User: The target is a right-handed beta helix domain-containing protein from a Marinimicrobia bacterium, possibly just one domain.

Target sequence: MRFILILLANICFTMSLQEAYNNASSFEEYDKYIILEPGQTYYGGLGIYEGDVFIDCKGSIIDLQNQNGIWIYADEDYLASLDIQYCNIINGAYYGISYSGISSGSVTNCNFYNNDIGIKPFDYSQVDIENCNFIDNLSYGLGIIGEYASVTINYSNSWGSENGDYWENCPG

Starting minibinder: MKVEFRKVGNEYEIYVIDEEGGETLVAVIPAKLREKVEKFAEKLIASGALTLQEAYEVAAFRVQKAEEEQ

Predicted starting complex, target first:
């Protein structure tokens, strides 16, 4: 009986987002298809600079630990994308999620809390945002840098940021 | 932030060091590739596409991938 308690304690701790990505397999159109476990916290960010990636957090937390968040970079040599859903992304020192170069993807049903910028699309990225909440992010919920990122956002709210829900390229 | 290369055998460990002295291991490369990785990372940083840490992570990947194909 005593050994069962030790095993349960080990199961409850220390999963990183990078480990989940490293262990993921391909599925359908995705090179990495990541399904996280509800009720868990995953630690640390992730760099995506090749391939099409899917993440469903199933309501789990990604705690960025005041470090770099999830960042996607693409150019003509290596295309890369991220479609991510049902995540709680917290404590990013610079951003929760950043799309740069010609990267692309979607962010759906996610909450962004206590990051500097919740989502930061820039360069020539293309990002669709739907059903997201941005709460107490320091600078912006959504911070579009420059004039070239193509961003759509629907059914989303932002509050508690120093500069509000800032967005330079509003559809319509 | 700054980058430090620490030699371990025939490899370099590439660290990014923040202003508070926190260290993050970004990549491990064959030592012979250091100059190519630095040159590629500097190009990425100069383009404005990536930060220091991101640029070195991408550069380490791209240069090693190119060497494997030769």
């Amino acid at each position: 009986m005593r050994f069962i308690l030790i095993l349960l304690a080990n199961i409850c701790f220390t999963m990183s987002l990078q480990e989940a990505y490293n262990n993921a397999s391909s599925f359908e159109e995705y090179d990495k298809y990541i399904i996280l476990e509800p009720g868990q916290t995953y630690y640390g960010g992730l760099g995506i600079y090749e391939g099409d990636v899917f993440i469903d957090c199933k309501g789990s937390i990604i705690d960025l630990q005041n470090q770099n968040g999830i960042w996607i970079y693409a150019d003509e040599d290596y295309l890369a994308s991220l479609d991510i859903q049902y995540c709680n992304i917290i404590n990013g020192a610079y951003y929760g999620i950043s799309y740069s170069g010609i990267s692309s993807g979607s962010v759906t049903n996610c909450n962004f809390y206590n990051n500097d910028i919740g989502i930061k699309p820039f360069d020539y990225s293309q990002v669709d945002i739907e059903n997201c909440n941005f709460i107490d992010n320091l600078s912006y919920g959504l911070g579009i840098i420059g004039e070239y990122a193509s961003v759509t956002i629907n059914y989303s709210n932002s509050w508690g940021s120093e500069n509000g829900d800032y967005w330079e390229n509003c559809p319509g | 932030m700054k980058v430090e290369f620490r030699k371990v055998g025939n490899e370099y460990e590439i660290y990014v060091i923040d202003e508070e002295g926190g260290e993050t291991l970004v990549a491990v490369i064959p030592a012979k590739l250091r100059e190519k990785v630095e040159k590629f990372a500097e190009k990425l940083i100069a383009s404005g596409a990536l930060t220091l840490q991101e640029a070195y992570e991408v550069a380490a990947f791209r240069v090693q991938k190119a060497e494997e194909e030769q």

What is the site like?

Advisor: It is largely aromatic. The target's strands present Trp71 and Tyr73, while its loops supply Tyr49, Tyr78, Tyr95, Phe122 and the acidic Glu50 and Asp75. The binder meets them with its second helix and the preceding loop. All structures and binding outcomes here are computed, with no experiment behind them.

User: What does p.Glu57Tyr do? The binder's Glu57, in helix 2, hydrogen-bonds to target Tyr49 and rests against it and Trp71.

Advisor: The modelled interaction is essentially unchanged, so the starting design stays. Tyrosine touches both rings without the hydrogen bond, and aromatic contact may make up the difference.

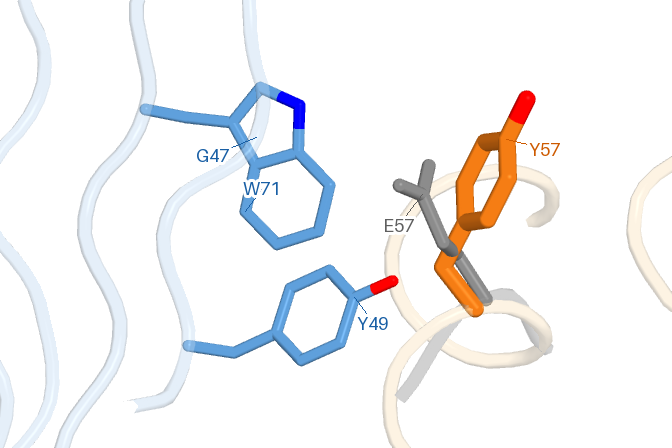
The p.Glu57Tyr mutation beside target Tyr49 and Trp71, with the old side chain gray, the new one orange and target residues blue. The close-ups each come from a single predicted structure, whose polar contacts are dashed; a bond that most other predictions lack is treated as absent in the text.

User: And p.Glu54Ile with p.Phe61Tyr, in the same helix? Glu54 touches target Trp71 and hydrogen-bonds to Tyr95; Phe61 lies against target Tyr49, Glu50 and Tyr78.

Advisor: This mutant is predicted to bind far more weakly and cannot be placed reliably. Isoleucine cannot make Glu54's hydrogen bond, and the added hydroxyl might crowd position 61, but either could be responsible.

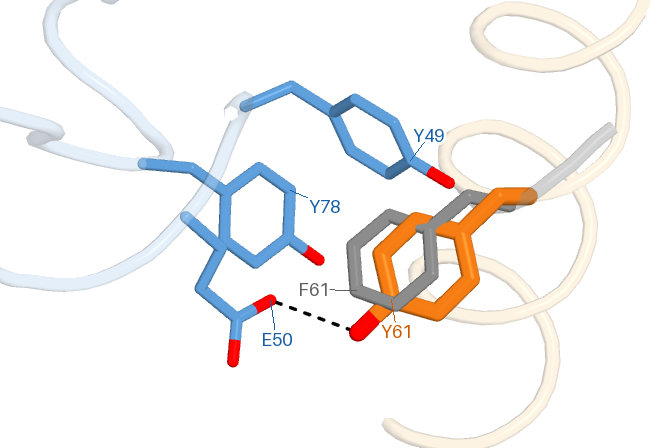
The p.Phe61Tyr mutation near target Tyr49, Glu50 and Tyr78.

User: What about p.Phe61His with p.Arg62Tyr? Next to Phe61, the binder's Arg62 forms a salt bridge with target Asp75 and leans on Tyr78.

Advisor: The modelled interaction gets stronger, making this the best design so far. His61 touches target Tyr49 and hydrogen-bonds to Glu50, which phenylalanine cannot do. Tyr62 contacts target Tyr49, Tyr73, Asp75 and Tyr78, hydrogen-bonding to the backbones of Tyr49 and Tyr78. The binder's Lys65 also gains a salt bridge to target Glu50, and its Ala66 a backbone hydrogen bond to Tyr78. Polar rings may suit this aromatic, acidic patch, though neither mutation can be credited alone.

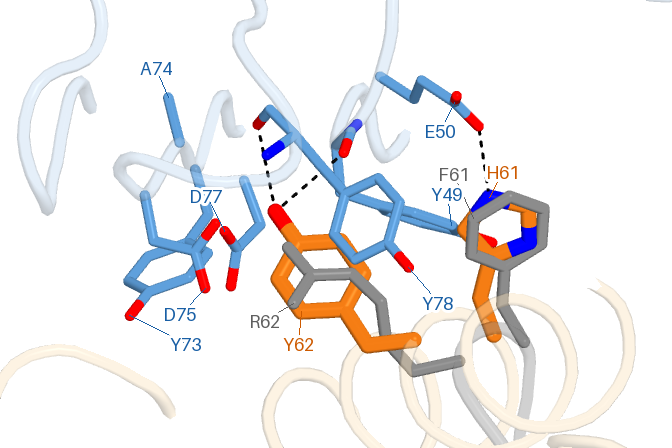
The p.Phe61His and p.Arg62Tyr mutations among target Tyr49, Glu50, Tyr73, Asp75 and Tyr78.

User: On that design, how does p.Glu57Asp fare? Glu57 still hydrogen-bonds to target Tyr49 and touches Trp71.

Advisor: Predicted binding is much weaker, with no dependable placement. Aspartate keeps the charge but is one carbon shorter, so length may matter more than charge here.

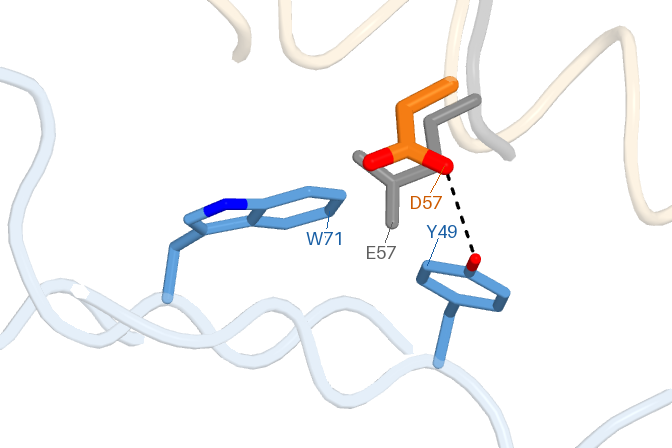
The p.Glu57Asp mutation beside target Tyr49 and Trp71.

User: What does p.Ala49Glu bring? The binder's Ala49, in the loop, touches target Phe122.

Advisor: It is predicted to bind more tightly and becomes the best design so far. The binder's Glu49 keeps the Phe122 contact, reaches target Ser100 and hydrogen-bonds to the backbone of Gly101. The longer, polar side chain probably anchors the loop where a methyl group cannot.

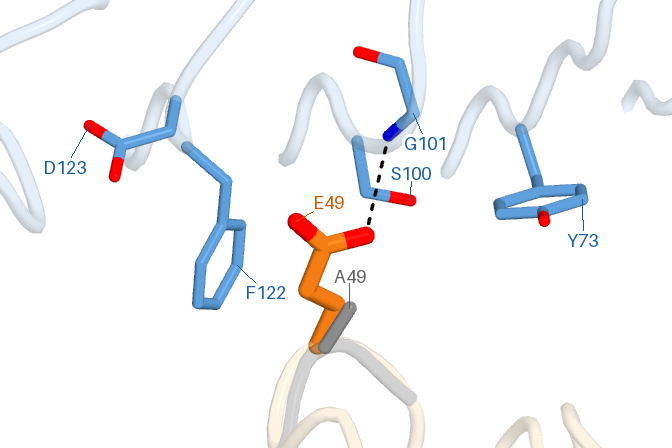
The p.Ala49Glu mutation near target Ser100, Gly101 and Phe122.

User: Suppose that design takes p.Glu54Leu and p.Tyr62Val. Glu54 now hydrogen-bonds to target Asn68 and Tyr95 beside Trp71, and Tyr62 bonds to the backbones of target Tyr49 and Tyr78.

Advisor: The modelled interaction gets far weaker, and the binder's position is uncertain. Neither new side chain can hydrogen-bond, so either replacement could explain it.

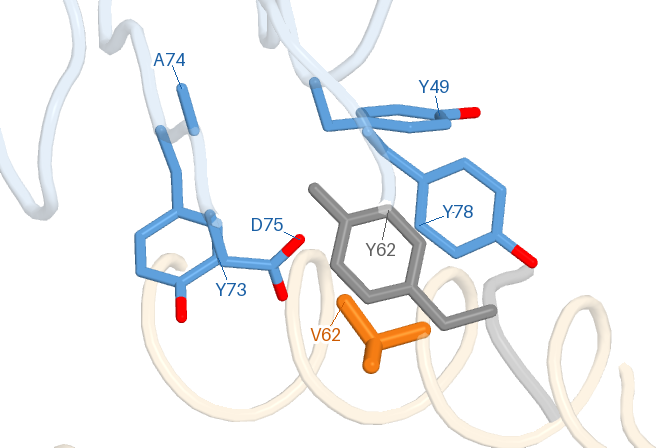
The p.Tyr62Val mutation near target Tyr49, Tyr73, Asp75 and Tyr78.

User: And p.Glu69Trp? Glu69, at the end of the binder's helix 2, only grazes target Tyr78.

Advisor: That mutant is predicted to bind much more weakly, and no trustworthy complex emerges. So slight an original contact doesn't explain the loss.

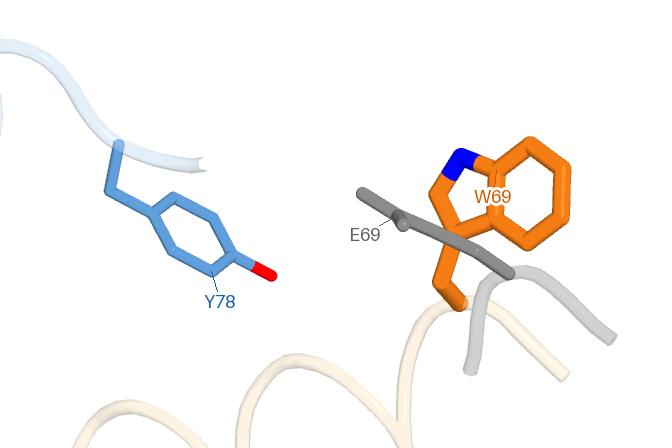
The p.Glu69Trp mutation near target Tyr78.

User: What about p.Tyr62Val alone? Besides its backbone bonds, Tyr62 touches target Tyr49, Tyr73, Asp75 and Tyr78.

Advisor: The modelled interaction weakens sharply, leaving the placement unclear. Valine is probably too short and nonpolar to engage this patch, and its branching suits helices poorly. Since it suffices for a large loss, the earlier pairing says little about Leu54.

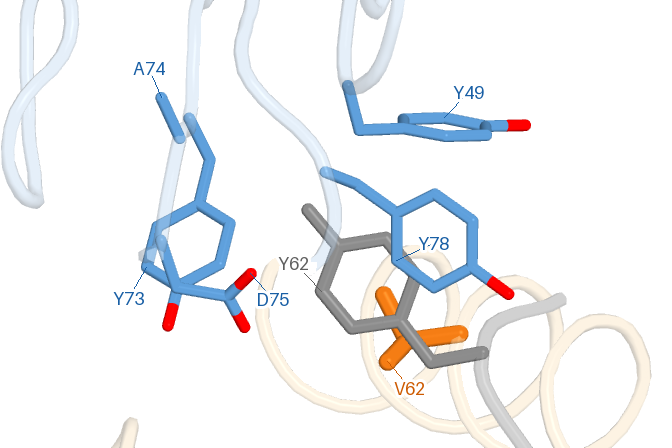
The p.Tyr62Val mutation with target Tyr49, Tyr73, Asp75 and Tyr78.

User: How does p.Lys65Ile do? The binder's Lys65, in helix 2, lies against target Tyr78 and Glu50, forming a salt bridge with the latter.

Advisor: Far weaker binding is predicted, without a reliable arrangement. A flexible, positive side chain plausibly suits this acidic edge better than a branched hydrophobic one.

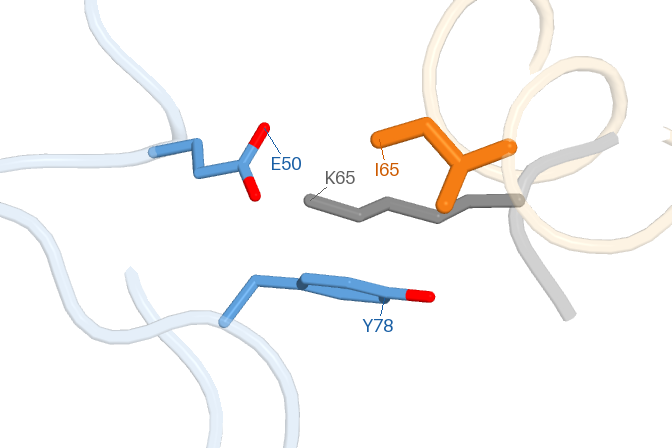
The p.Lys65Ile mutation near target Glu50 and Tyr78.

User: And p.Glu54Ser with p.Glu69Ala? Glu54 contacts target Asn68, Trp71 and Tyr95, while Glu69 just brushes Tyr78.

Advisor: The modelled interaction gets much weaker, and the binder has no well-defined position. Serine may be too short for Glu54's hydrogen bonds, but position 69 has also proved sensitive, so the cause is unresolved.

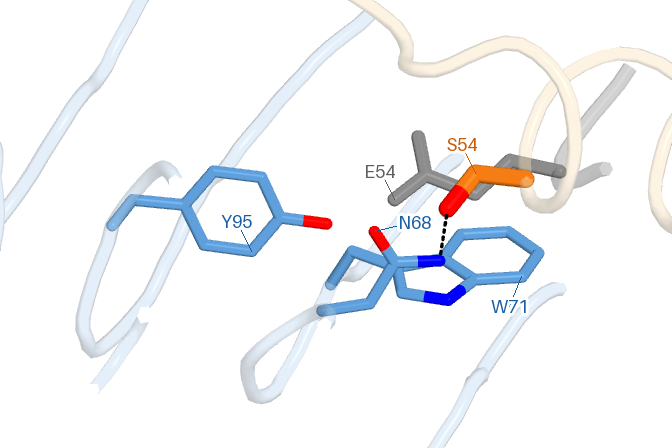
The p.Glu54Ser mutation near target Asn68, Trp71 and Tyr95.

User: What happens with p.Leu50Met? The binder's Leu50, in the loop, sits against target Trp71 and Tyr73.

Advisor: It is predicted to bind far more weakly. Met50 keeps target Tyr73 but exchanges Trp71 for Phe122. The binder's Glu49 leaves target Ser100 and Gly101 for Ile145 and Lys120, making a salt bridge and a backbone hydrogen bond with the lysine. Leucine's branched shape seems to seat the loop better.

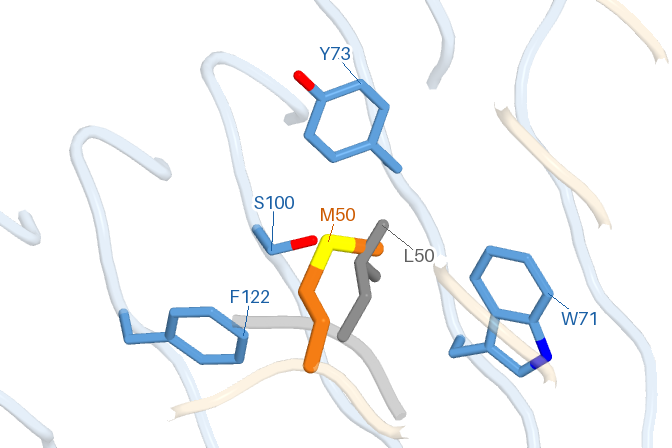
The p.Leu50Met mutation among target Trp71, Tyr73, Ser100 and Phe122.

User: What about p.Tyr62Arg, restoring the starting residue? Tyr62 touches target Tyr73 and Asp75 and bonds to the backbones of Tyr49 and Tyr78.

Advisor: The modelled interaction gets stronger, and this is now the best design so far. Arg62 regains the salt bridge to target Asp75, touches Tyr49 and Tyr78, and hydrogen-bonds to Tyr49's backbone. The binder's His61 gains contact with target Tyr78, while its Lys65 loses the salt bridge to target Glu50. Arginine probably wins by combining reach with a complementary charge. This hints that His61 drove the earlier paired gain, although the binder's Glu49 has arrived since.

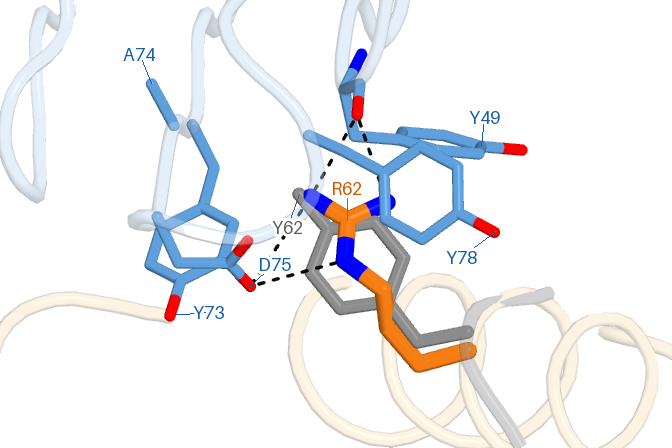
The p.Tyr62Arg mutation among target Tyr49, Tyr73, Asp75 and Tyr78.

User: From there, what do p.Glu49Arg and p.Glu57Asp do together? The binder's Glu49 contacts target Ser100, Gly101 and Phe122; its Glu57 meets target Tyr49 and Trp71.

Advisor: Predicted binding becomes much weaker. Arg49 touches only target Tyr73, whereas Asp57 retains glutamate's contacts. The binder's Thr51, Val58 and His61 lose target Asn68, Tyr73 and Tyr78 respectively, though Lys65 regains its salt bridge. Losing the loop anchor may hurt, but Asp57 is already suspect.

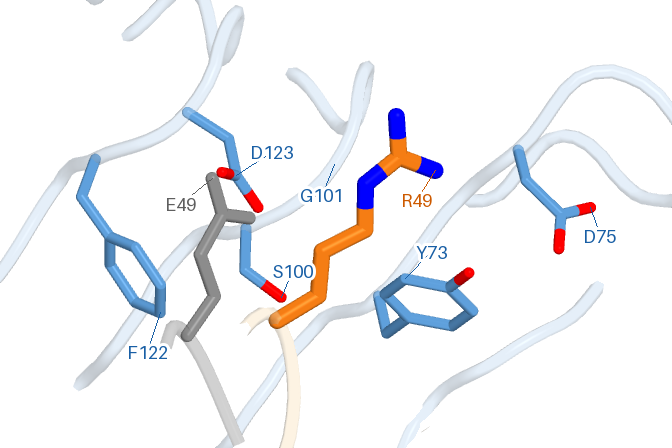
The p.Glu49Arg mutation near target Tyr73, Ser100, Gly101 and Phe122.

User: And p.Glu57Asp alone on this design, where Glu57 hydrogen-bonds to target Tyr49 and touches Trp71?

Advisor: Again the modelled interaction gets far weaker, so Arg49 need not be blamed for the paired loss. Asp57 keeps the same contacts, His61 loses target Tyr78, and Lys65 regains its salt bridge. These shifts hardly explain so large a drop; aspartate's shorter reach or poorer fit in helices might.

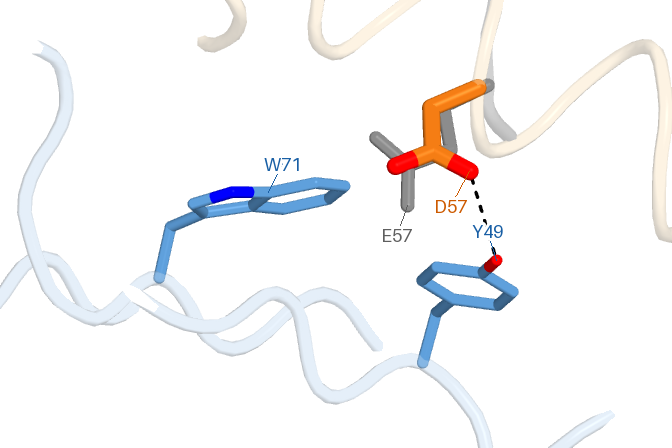
The p.Glu57Asp mutation with target Tyr49 and Trp71.

User: How does p.Leu50Met fare with Arg62 present? The binder's Leu50 still rests on target Trp71 and Tyr73.

Advisor: The mutant is predicted to bind more weakly. Met50 again trades target Trp71 for Phe122, and the binder's Glu49 moves from Ser100 and Gly101 to Lys120 and Ile145. Its new salt bridge, and added contact between Glu54 and target Tyr95, apparently cannot make up for the lost contacts.

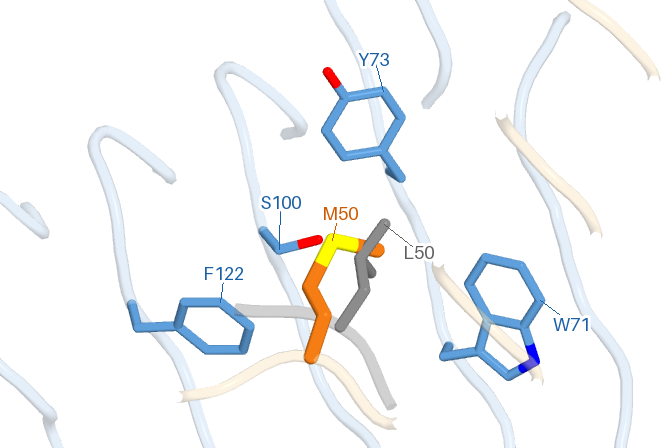
The p.Leu50Met mutation near target Trp71, Tyr73, Ser100 and Phe122.

User: Which design is best overall, and what does this target want?

Advisor: The best carries p.Ala49Glu and p.Phe61His, with Arg62 restored. It is predicted to bind far more tightly than the start, with a confidently modelled interface.

Final sequence: MKVEFRKVGNEYEIYVIDEEGGETLVAVIPAKLREKVEKFAEKLIASGELTLQEAYEVAAHRVQKAEEEQ

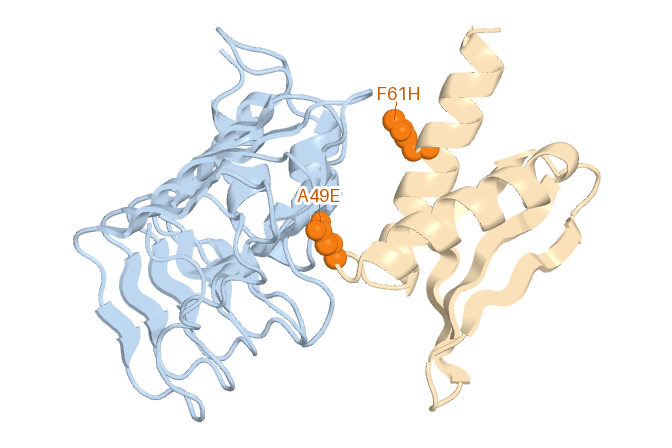
The whole final complex, with the target pale blue, the binder pale orange and side chains that differ from the start as orange spheres.

The predictions favor hydrophobic contact over target Trp71 and Tyr73, supplied by the binder's Leu50 and Val58, surrounded by polar side chains with enough reach. In the binder's loop, they favor glutamate at 49, reaching the backbone of target Gly101. Along helix 2, they favor glutamate or tyrosine at 57 against target Tyr49, histidine at 61 bonding to target Glu50, arginine at 62 pairing with target Asp75, and lysine at 65 against target Tyr78. The binder's Glu54, bonding to target Asn68 and Tyr95, looks worth keeping, though it is never changed alone.

They disfavor methionine at binder position 50, aspartate at 57, valine at 62, isoleucine at 65 and tryptophan at 69. Even a conservative swap can be costly in these models, so length and shape deserve as much attention as charge.